# Variants of a nanobody against a bacterial peroxiredoxin

The target is a bacterial peroxiredoxin: MRRLFILLLLVLSCSSKDTLPDITVKDIEGREVKLSDYKGKKTVIYVWSRTCAGHTEDLKKLSRLVNEYPDYRIISYAVAMDIKDVQQSYQQIGIKPNFITLIDPSVKFNDYFPITFLPSTYLFDSKGKLIASYAGLPEHL

The starting nanobody, numbered sequentially along its chain: QLQLVESGGGLVQAGGSMRLSCAASRNIINDLLGWHRQAPGKQRELVAKIEGTSIDYADSVKGRFTISRDNTKNTVYLQMNSLKVEDTAVYYCAAIDPSTGAIYWGQGTQVTVSS

This is the structural model for those sequences.
């Protein structure tokens, strides 16, 4: 029946929940980026919003992780913020990011990885498959 | 836990007005509150948000849409004026709990703007 067909489509959508999602966001310069284009390296996605505490020290630590793990792609993934909000946050924290910044104002990420806690960290292998997730930012990867 | 329920959507003629409401199951005074929309075949986009005293709008709706809230009713509103066919979408209410970072979404309400 039509409802069963719709349910099957939803189930098929959910069955791909462990890979880098095919969503389009913007980088800090406003350029469009597909998140799925970040396959090819182990990828750390640190998900944060300025609405929630903990990001100030985590973002400084994220800069250190870039240096400690040069073979990893390190991403600051800002949700429920626009570009100017993220720029203001970096200025207030006093950081010049050496990591990639992606900006997801409508929280498209949540459609694939429901956000029940912020900040959170997701680790993907080079094929874009999720291999670990953390509350907050782990000290070591 | 937080439940969000949108209402007020429907069919409206281009140039018309409509107000959406989002009722919350608890106090939302400190939450980041937002309206989002997803048009057919497109990805979801942020329309408007309230964070504390700060209010921001997508460029496509500035001057036409107004987000507001009534904390005594635990309700957030979206007043939509001068509606265009391009505003046709499912509209979602969202709230971020600042103590946990949890993000809550309503089920959505359909807005259809006919020419």
């Amino acid at each position: 029946m039509r409802r069963l067909f719709i349910l099957l489509l939803l189930v098929l959508s959910c069955s791909s929940k462990d890979t880098l999602p095919d969503i389009t966001v913007k980088d800090i310069e406003g350029r469009e980026v597909k998140l799925s284009d970040y396959k090819g390296k182990k990828t750390v996605i640190y998900v944060w919003s300025r609405t929630c505490a903990g990001h100030t020290e985590d973002l400084k630590k994220l800069s250190r992780l870039v240096n400690e793990y040069p073979d990893y792609r390190i991403i600051s993934y800002a949700v429920a913020m626009d570009i100017k909000d993220v720029q203001q946050s970096y200025q207030q924290i006093g950081i010049k990011p050496n990591f990639i910044t992606l900006i997801d104002p409508s929280v498209k990420f949540n459609d694939y990885f429901p956000i029940t806690f912020l900040p959170s960290t997701y680790l993907f292998d080079s094929k874009g498959k999720l291999i670990a997730s953390y509350a907050g930012l782990p000290e070591h990867l | 836990q937080l439940q969000l329920v949108e209402s007020g959507g429907g069919l409206v003629q281009a140039g018309g007005s409509m107000r959406l409401s989002c009722a919350a199951s608890r106090n939302i005074i400190n939450d980041l509150l937002g309206w989002h929309r997803q048009a057919p075949g497109k990805q979801r986009e942020l329309v408007a948000k309230i964070e504390g005293t700060s209010i921001d709008y997508a460029d496509s709706v500035k001057g036409r849409f107004t987000i507001s809230r009534d904390n005594t009713k635990n309700t957030v509103y979206l007043q939509m004026n001068s509606l265009k066919v391009e505003d046709t979408a499912v509209y979602y209410c969202a709230a971020i709990d600042p103590s946990t970072g949890a993000i809550y979404w309503g089920q959505g309400t359909q807005v259809t703007v006919s020419s």

All structures and binding outcomes here are computational estimates, and none has been measured.

1. L32P replaces a CDR1 leucine that rests against the target's T51. Swap in the proline and the nanobody ends up a weaker predicted binder, so the starting design remains the incumbent, the best so far. The mutant cannot be placed reliably on the target. Proline shortens the side chain and restricts the backbone, and either effect could unsettle the loop.

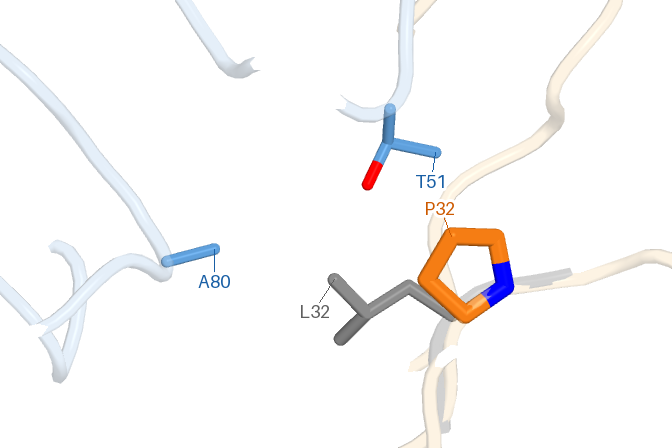
L32P laid onto the earlier design's pose near target T51 and A80, with the old side chain gray, the new one orange and target residues blue. Throughout, dashed lines are the polar contacts of just the one model drawn; a bond that most other predictions lack is treated as absent in the text.

2. E51K changes a CDR2 glutamate that forms a salt bridge with target R50 and a hydrogen bond with target T51, while D97M changes a CDR3 aspartate that grazes target C52. This pair of swaps in the binder weakens predicted binding and is dropped. No dependable pose emerges. A lysine facing the target's arginine is the obvious suspect, but its effect cannot be separated from the methionine's.

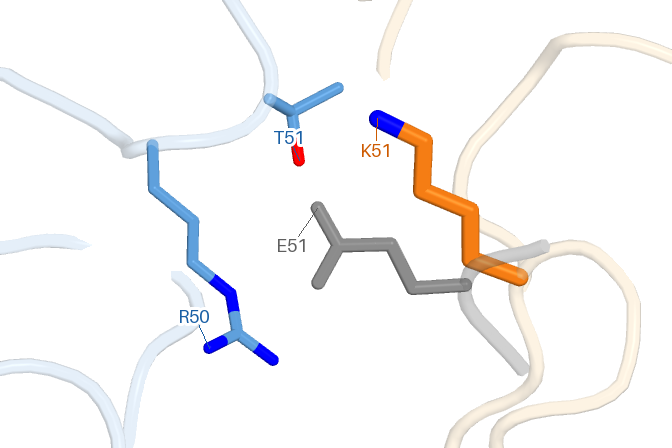
E51K laid onto the earlier design's pose, with target R50 and T51.

3. A102G removes a CDR3 methyl group that sits against target T116. According to the prediction, this mutant binds far better than the incumbent and takes its place. The glycine has no steady target contact. The binder's L46 also loses its contact with target S106, and its I103 loses a backbone hydrogen bond to target I115. These losses do not explain the gain, though glycine may let the loop adopt a more comfortable conformation.

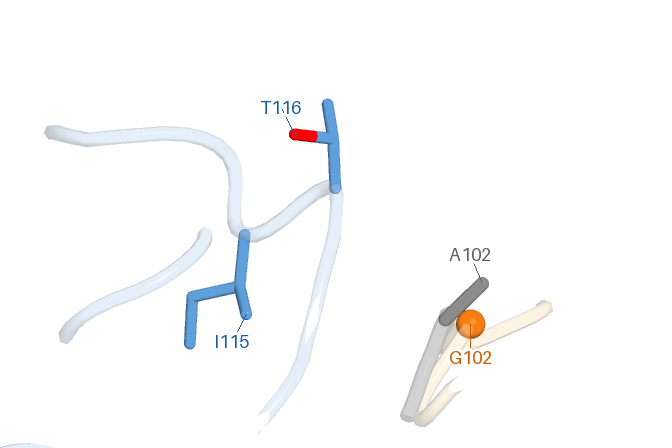
A102G beside target I115 and T116.

4. L32V shortens the leucine lying on target T51, and I96L reshapes a CDR3 residue that brushes target T51, C52 and A80. The mutant is expected to show weaker binding than the incumbent, which stays. Both new side chains meet T51, the binder's K49 gains a hydrogen bond to the backbone of target A80, and the backbone bond to target I115 returns. The contacts look favorable, so they leave the decline unexplained.

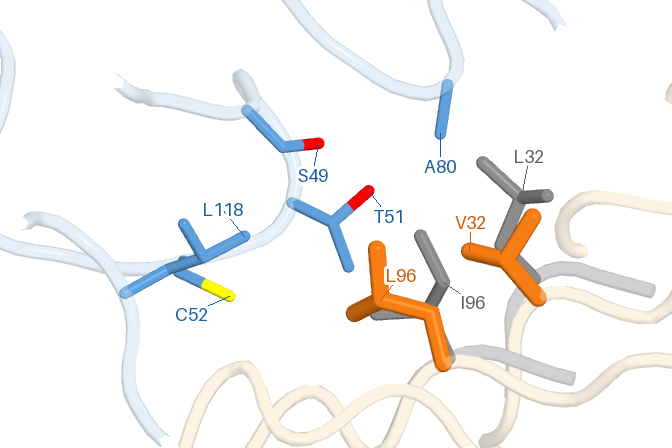
I96L and L32V among target S49, T51, C52, A80 and L118.

5. T100L replaces a CDR3 threonine whose backbone hydrogen-bonds to that of target L118. It yields a binder predicted to grip more firmly, and the incumbent now carries A102G and T100L. The leucine only skims target T116 and F117, but the binder's I96 now settles against target T51, and its I103 against target L118. The benefit is probably indirect, coming from better seating of the loop.

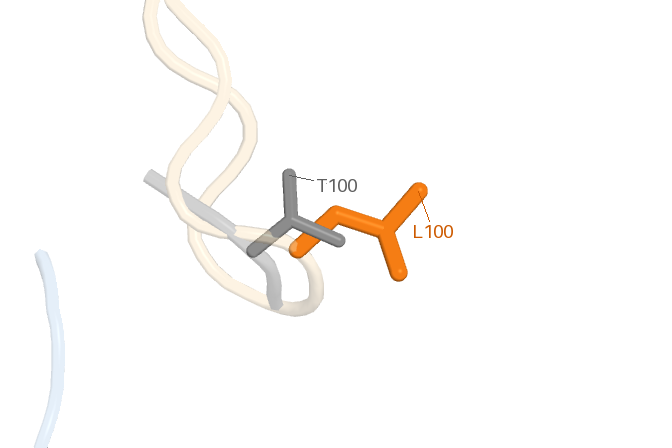
T100L, with no target residue near enough to be drawn.

6. L32P, at the contact with target T51, now comes with I103L, which alters a CDR3 isoleucine lying against target I115 and L118. Swap in both and the nanobody ends up a far weaker binder in the model, so neither is kept. The pose is too uncertain to read contacts from. Proline was unfavorable alone and plausibly contributes here, but the leucine's share is unknown.

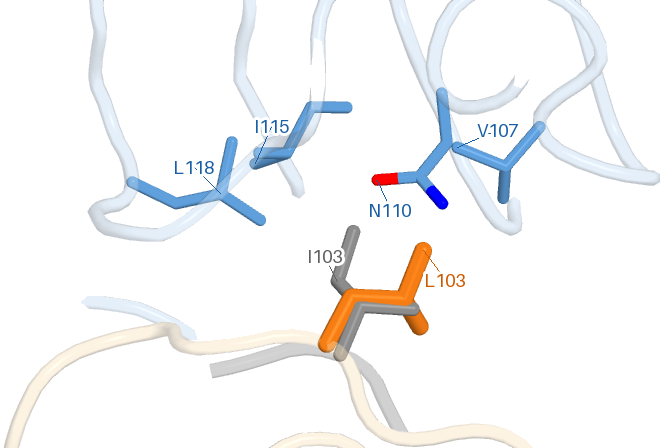
I103L with target V107, N110, I115 and L118.

7. L32I moves the branch point of the side chain touching target T51, and S54R enlarges a CDR2 serine at the fringe of target R50. Together these swaps greatly weaken predicted binding, and the incumbent stands. The new isoleucine still touches T51, and the arginine bridges to target D85 but approaches the positive R50. The binder's E51 loses its hydrogen bond to T51, and its I96 loses its packing there. Charge repulsion, poorer fit around T51 or both could be responsible.

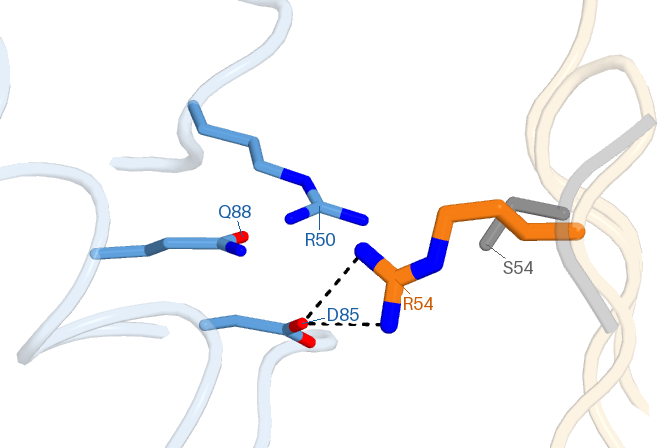
S54R with target R50, D85 and Q88.

8. L32Q puts a polar amide where the leucine meets target T51. According to the prediction, the mutant binds worse than the incumbent, so leucine stays. Glutamine keeps the contact and adds hydrogen bonds to T51 and the backbone of target A80. Those bonds may not repay the cost of stripping water from the amide.

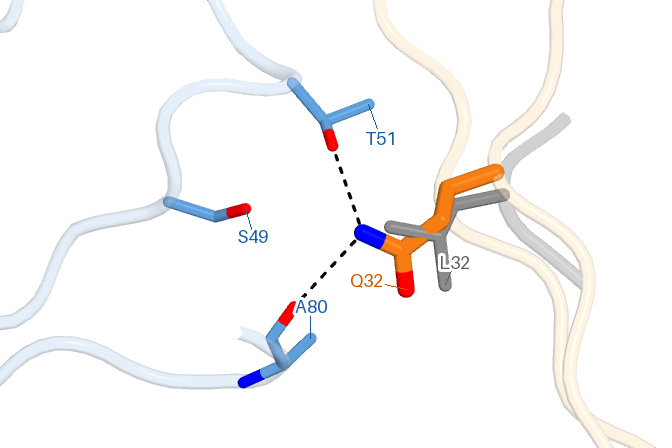
L32Q beside target S49, T51 and A80.

9. P98L replaces a CDR3 proline that also leans on target T51. This mutant is expected to show much weaker binding than the incumbent and is set aside. Leucine still reaches T51, but the hydrogen bond from the binder's E51 and the packing from its I96 both disappear. The proline ring likely holds the loop in a shape that lets these residues gather around the threonine.

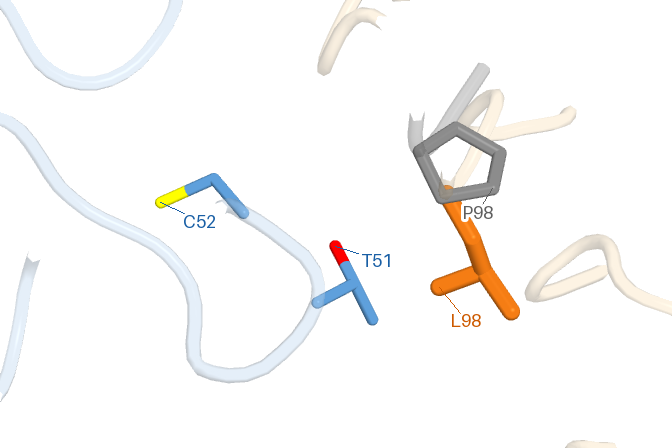
P98L beside target T51 and C52.

10. I96T changes an isoleucine nestled against target T51 and L118. It yields a binder modelled to grip far less firmly than the incumbent, which is retained. There is no trustworthy pose to inspect. Threonine keeps the branching but is smaller and polar, suggesting that this position needs hydrophobic bulk.

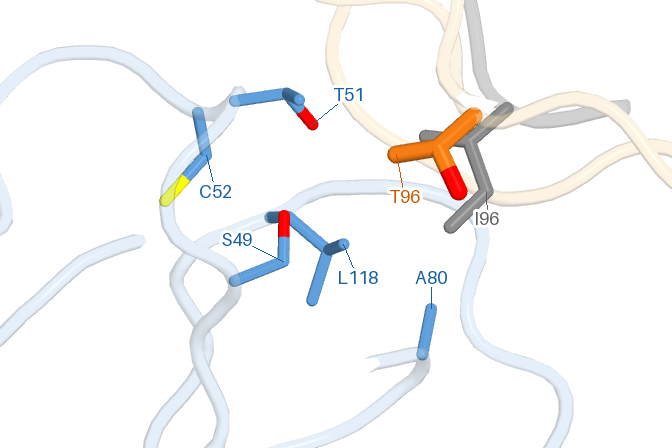
I96T among target S49, T51, C52, A80 and L118.

11. D56Y removes a CDR2 aspartate that pairs with target K84 but lies near the acidic D82 and D85, while I103L alters the contact with target I115 and L118. Swap in both and the nanobody ends up with predicted binding about equal to the incumbent's, so nothing is carried forward. The tyrosine lies against D82, the leucine shifts to target V107 and N110, and the binder's K49 gains a hydrogen bond to the backbone of target A80. Gains and losses may cancel, or both swaps may matter little.

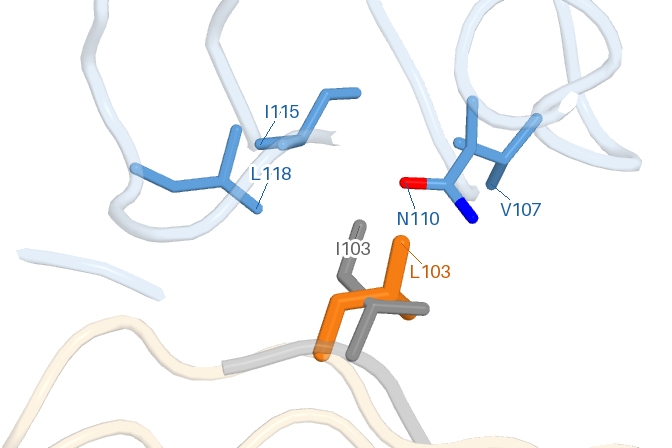
I103L near target V107, N110, I115 and L118.

12. K49R and E51R both fall in CDR2, where the lysine pairs with target D85 close to target R50, and the glutamate bonds to R50 and T51. The two arginines in the binder sharply weaken computed binding and are discarded. The model finds no convincing placement. Losing a salt bridge and crowding positive charge around R50 would fit both this mutant and the one carrying E51K, although neither isolates position 51.

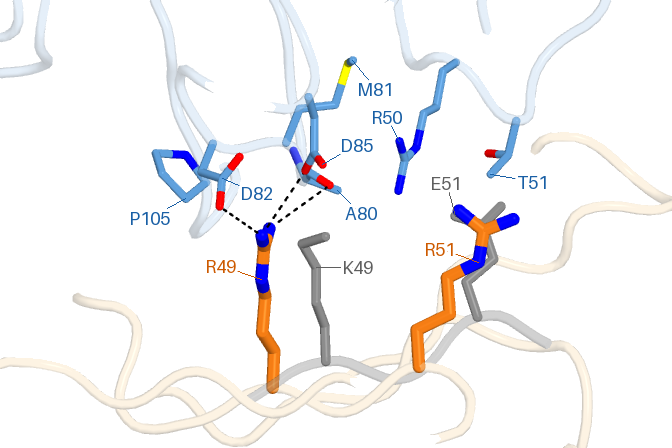
K49R and E51R with target R50, T51, A80, M81, D82, D85 and P105.

13. L32I now comes alone, replacing the leucine against target T51. According to the prediction, it binds far worse than the incumbent, which again stays. Its pose is unresolved, but the result shows that the earlier loss with S54R need not have come from the arginine. Since leucine and isoleucine are isomers, shape seems to matter here beyond hydrophobicity.

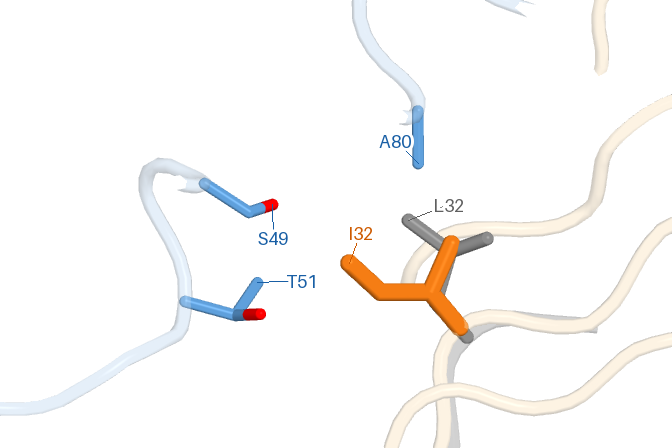
L32I beside target S49, T51 and A80.

14. L33V trims a CDR1 leucine with no lasting target contact, and I103L again changes the residue on target I115 and L118. The mutant is expected to show stronger binding and becomes the incumbent. The valine makes no steady contact either, while the new leucine meets target V107, N110 and I115. That patch may suit leucine, or valine may adjust the fold beneath the loops. Neither swap is tested alone, so the credit belongs to the pair.

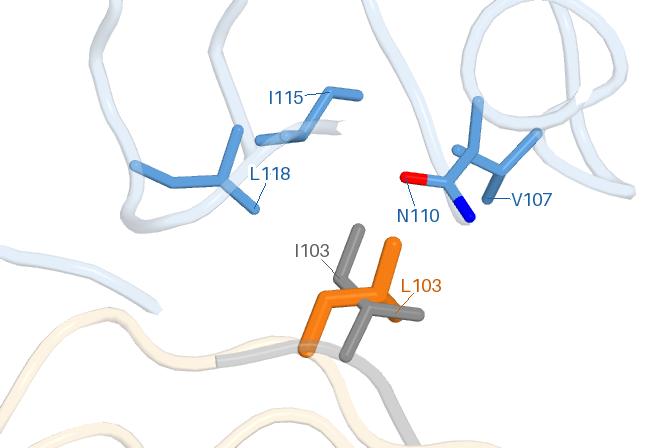
I103L alongside target V107, N110, I115 and L118.

15. S54G removes the serine side chain that grazes target R50, and P98D replaces the proline against target T51. The pair yields a binder predicted to grip less firmly than the incumbent and is not kept. The glycine has no stable contact, the aspartate only brushes target T51 and C52, and the binder's Q43 loses a hydrogen bond to the backbone of target T24. Loss of the proline is a plausible cause, given P98L, though the glycine may contribute.

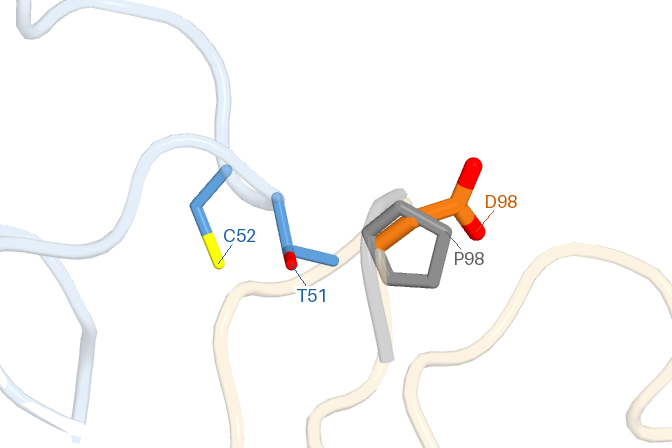
P98D beside target T51 and C52.

The best design overall carries L33V, T100L, A102G and I103L, and is predicted to bind far better than the start, with a confidently modelled interface: QLQLVESGGGLVQAGGSMRLSCAASRNIINDLVGWHRQAPGKQRELVAKIEGTSIDYADSVKGRFTISRDNTKNTVYLQMNSLKVEDTAVYYCAAIDPSLGGLYWGQGTQVTVSS

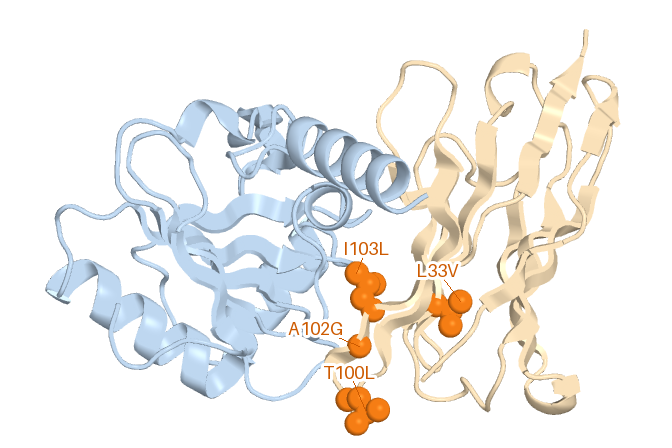
The whole final complex, with the target pale blue, the binder pale orange and side chains that differ from the start as orange spheres.

The predictions favor a closely fitted nonpolar cluster around target T51, built from the binder's L32, I96 and P98. Every mutant that alters one of them fares worse, even when the swap is conservative or adds hydrogen bonds. Further along CDR3, they favor leucine at 100 and glycine at 102, apparently for loop shape, while the backbone of G101 bonds to target L118. Leucine at 103, favored in combination with valine at 33, covers target V107, N110 and I115.

In CDR2, the preferred design keeps an acidic E51 facing target R50 and T51, and a basic K49 facing target D85. The binder's framework contributes too, though no mutant tests it: H36, L46 and W105 lie along target P105 to V107, Q43 meets target K108, and R44 pairs with target D111. The predictions argue against adding positive charge near target R50, putting a small polar residue at binder position 96, and giving up the leucine at 32 or the proline at 98.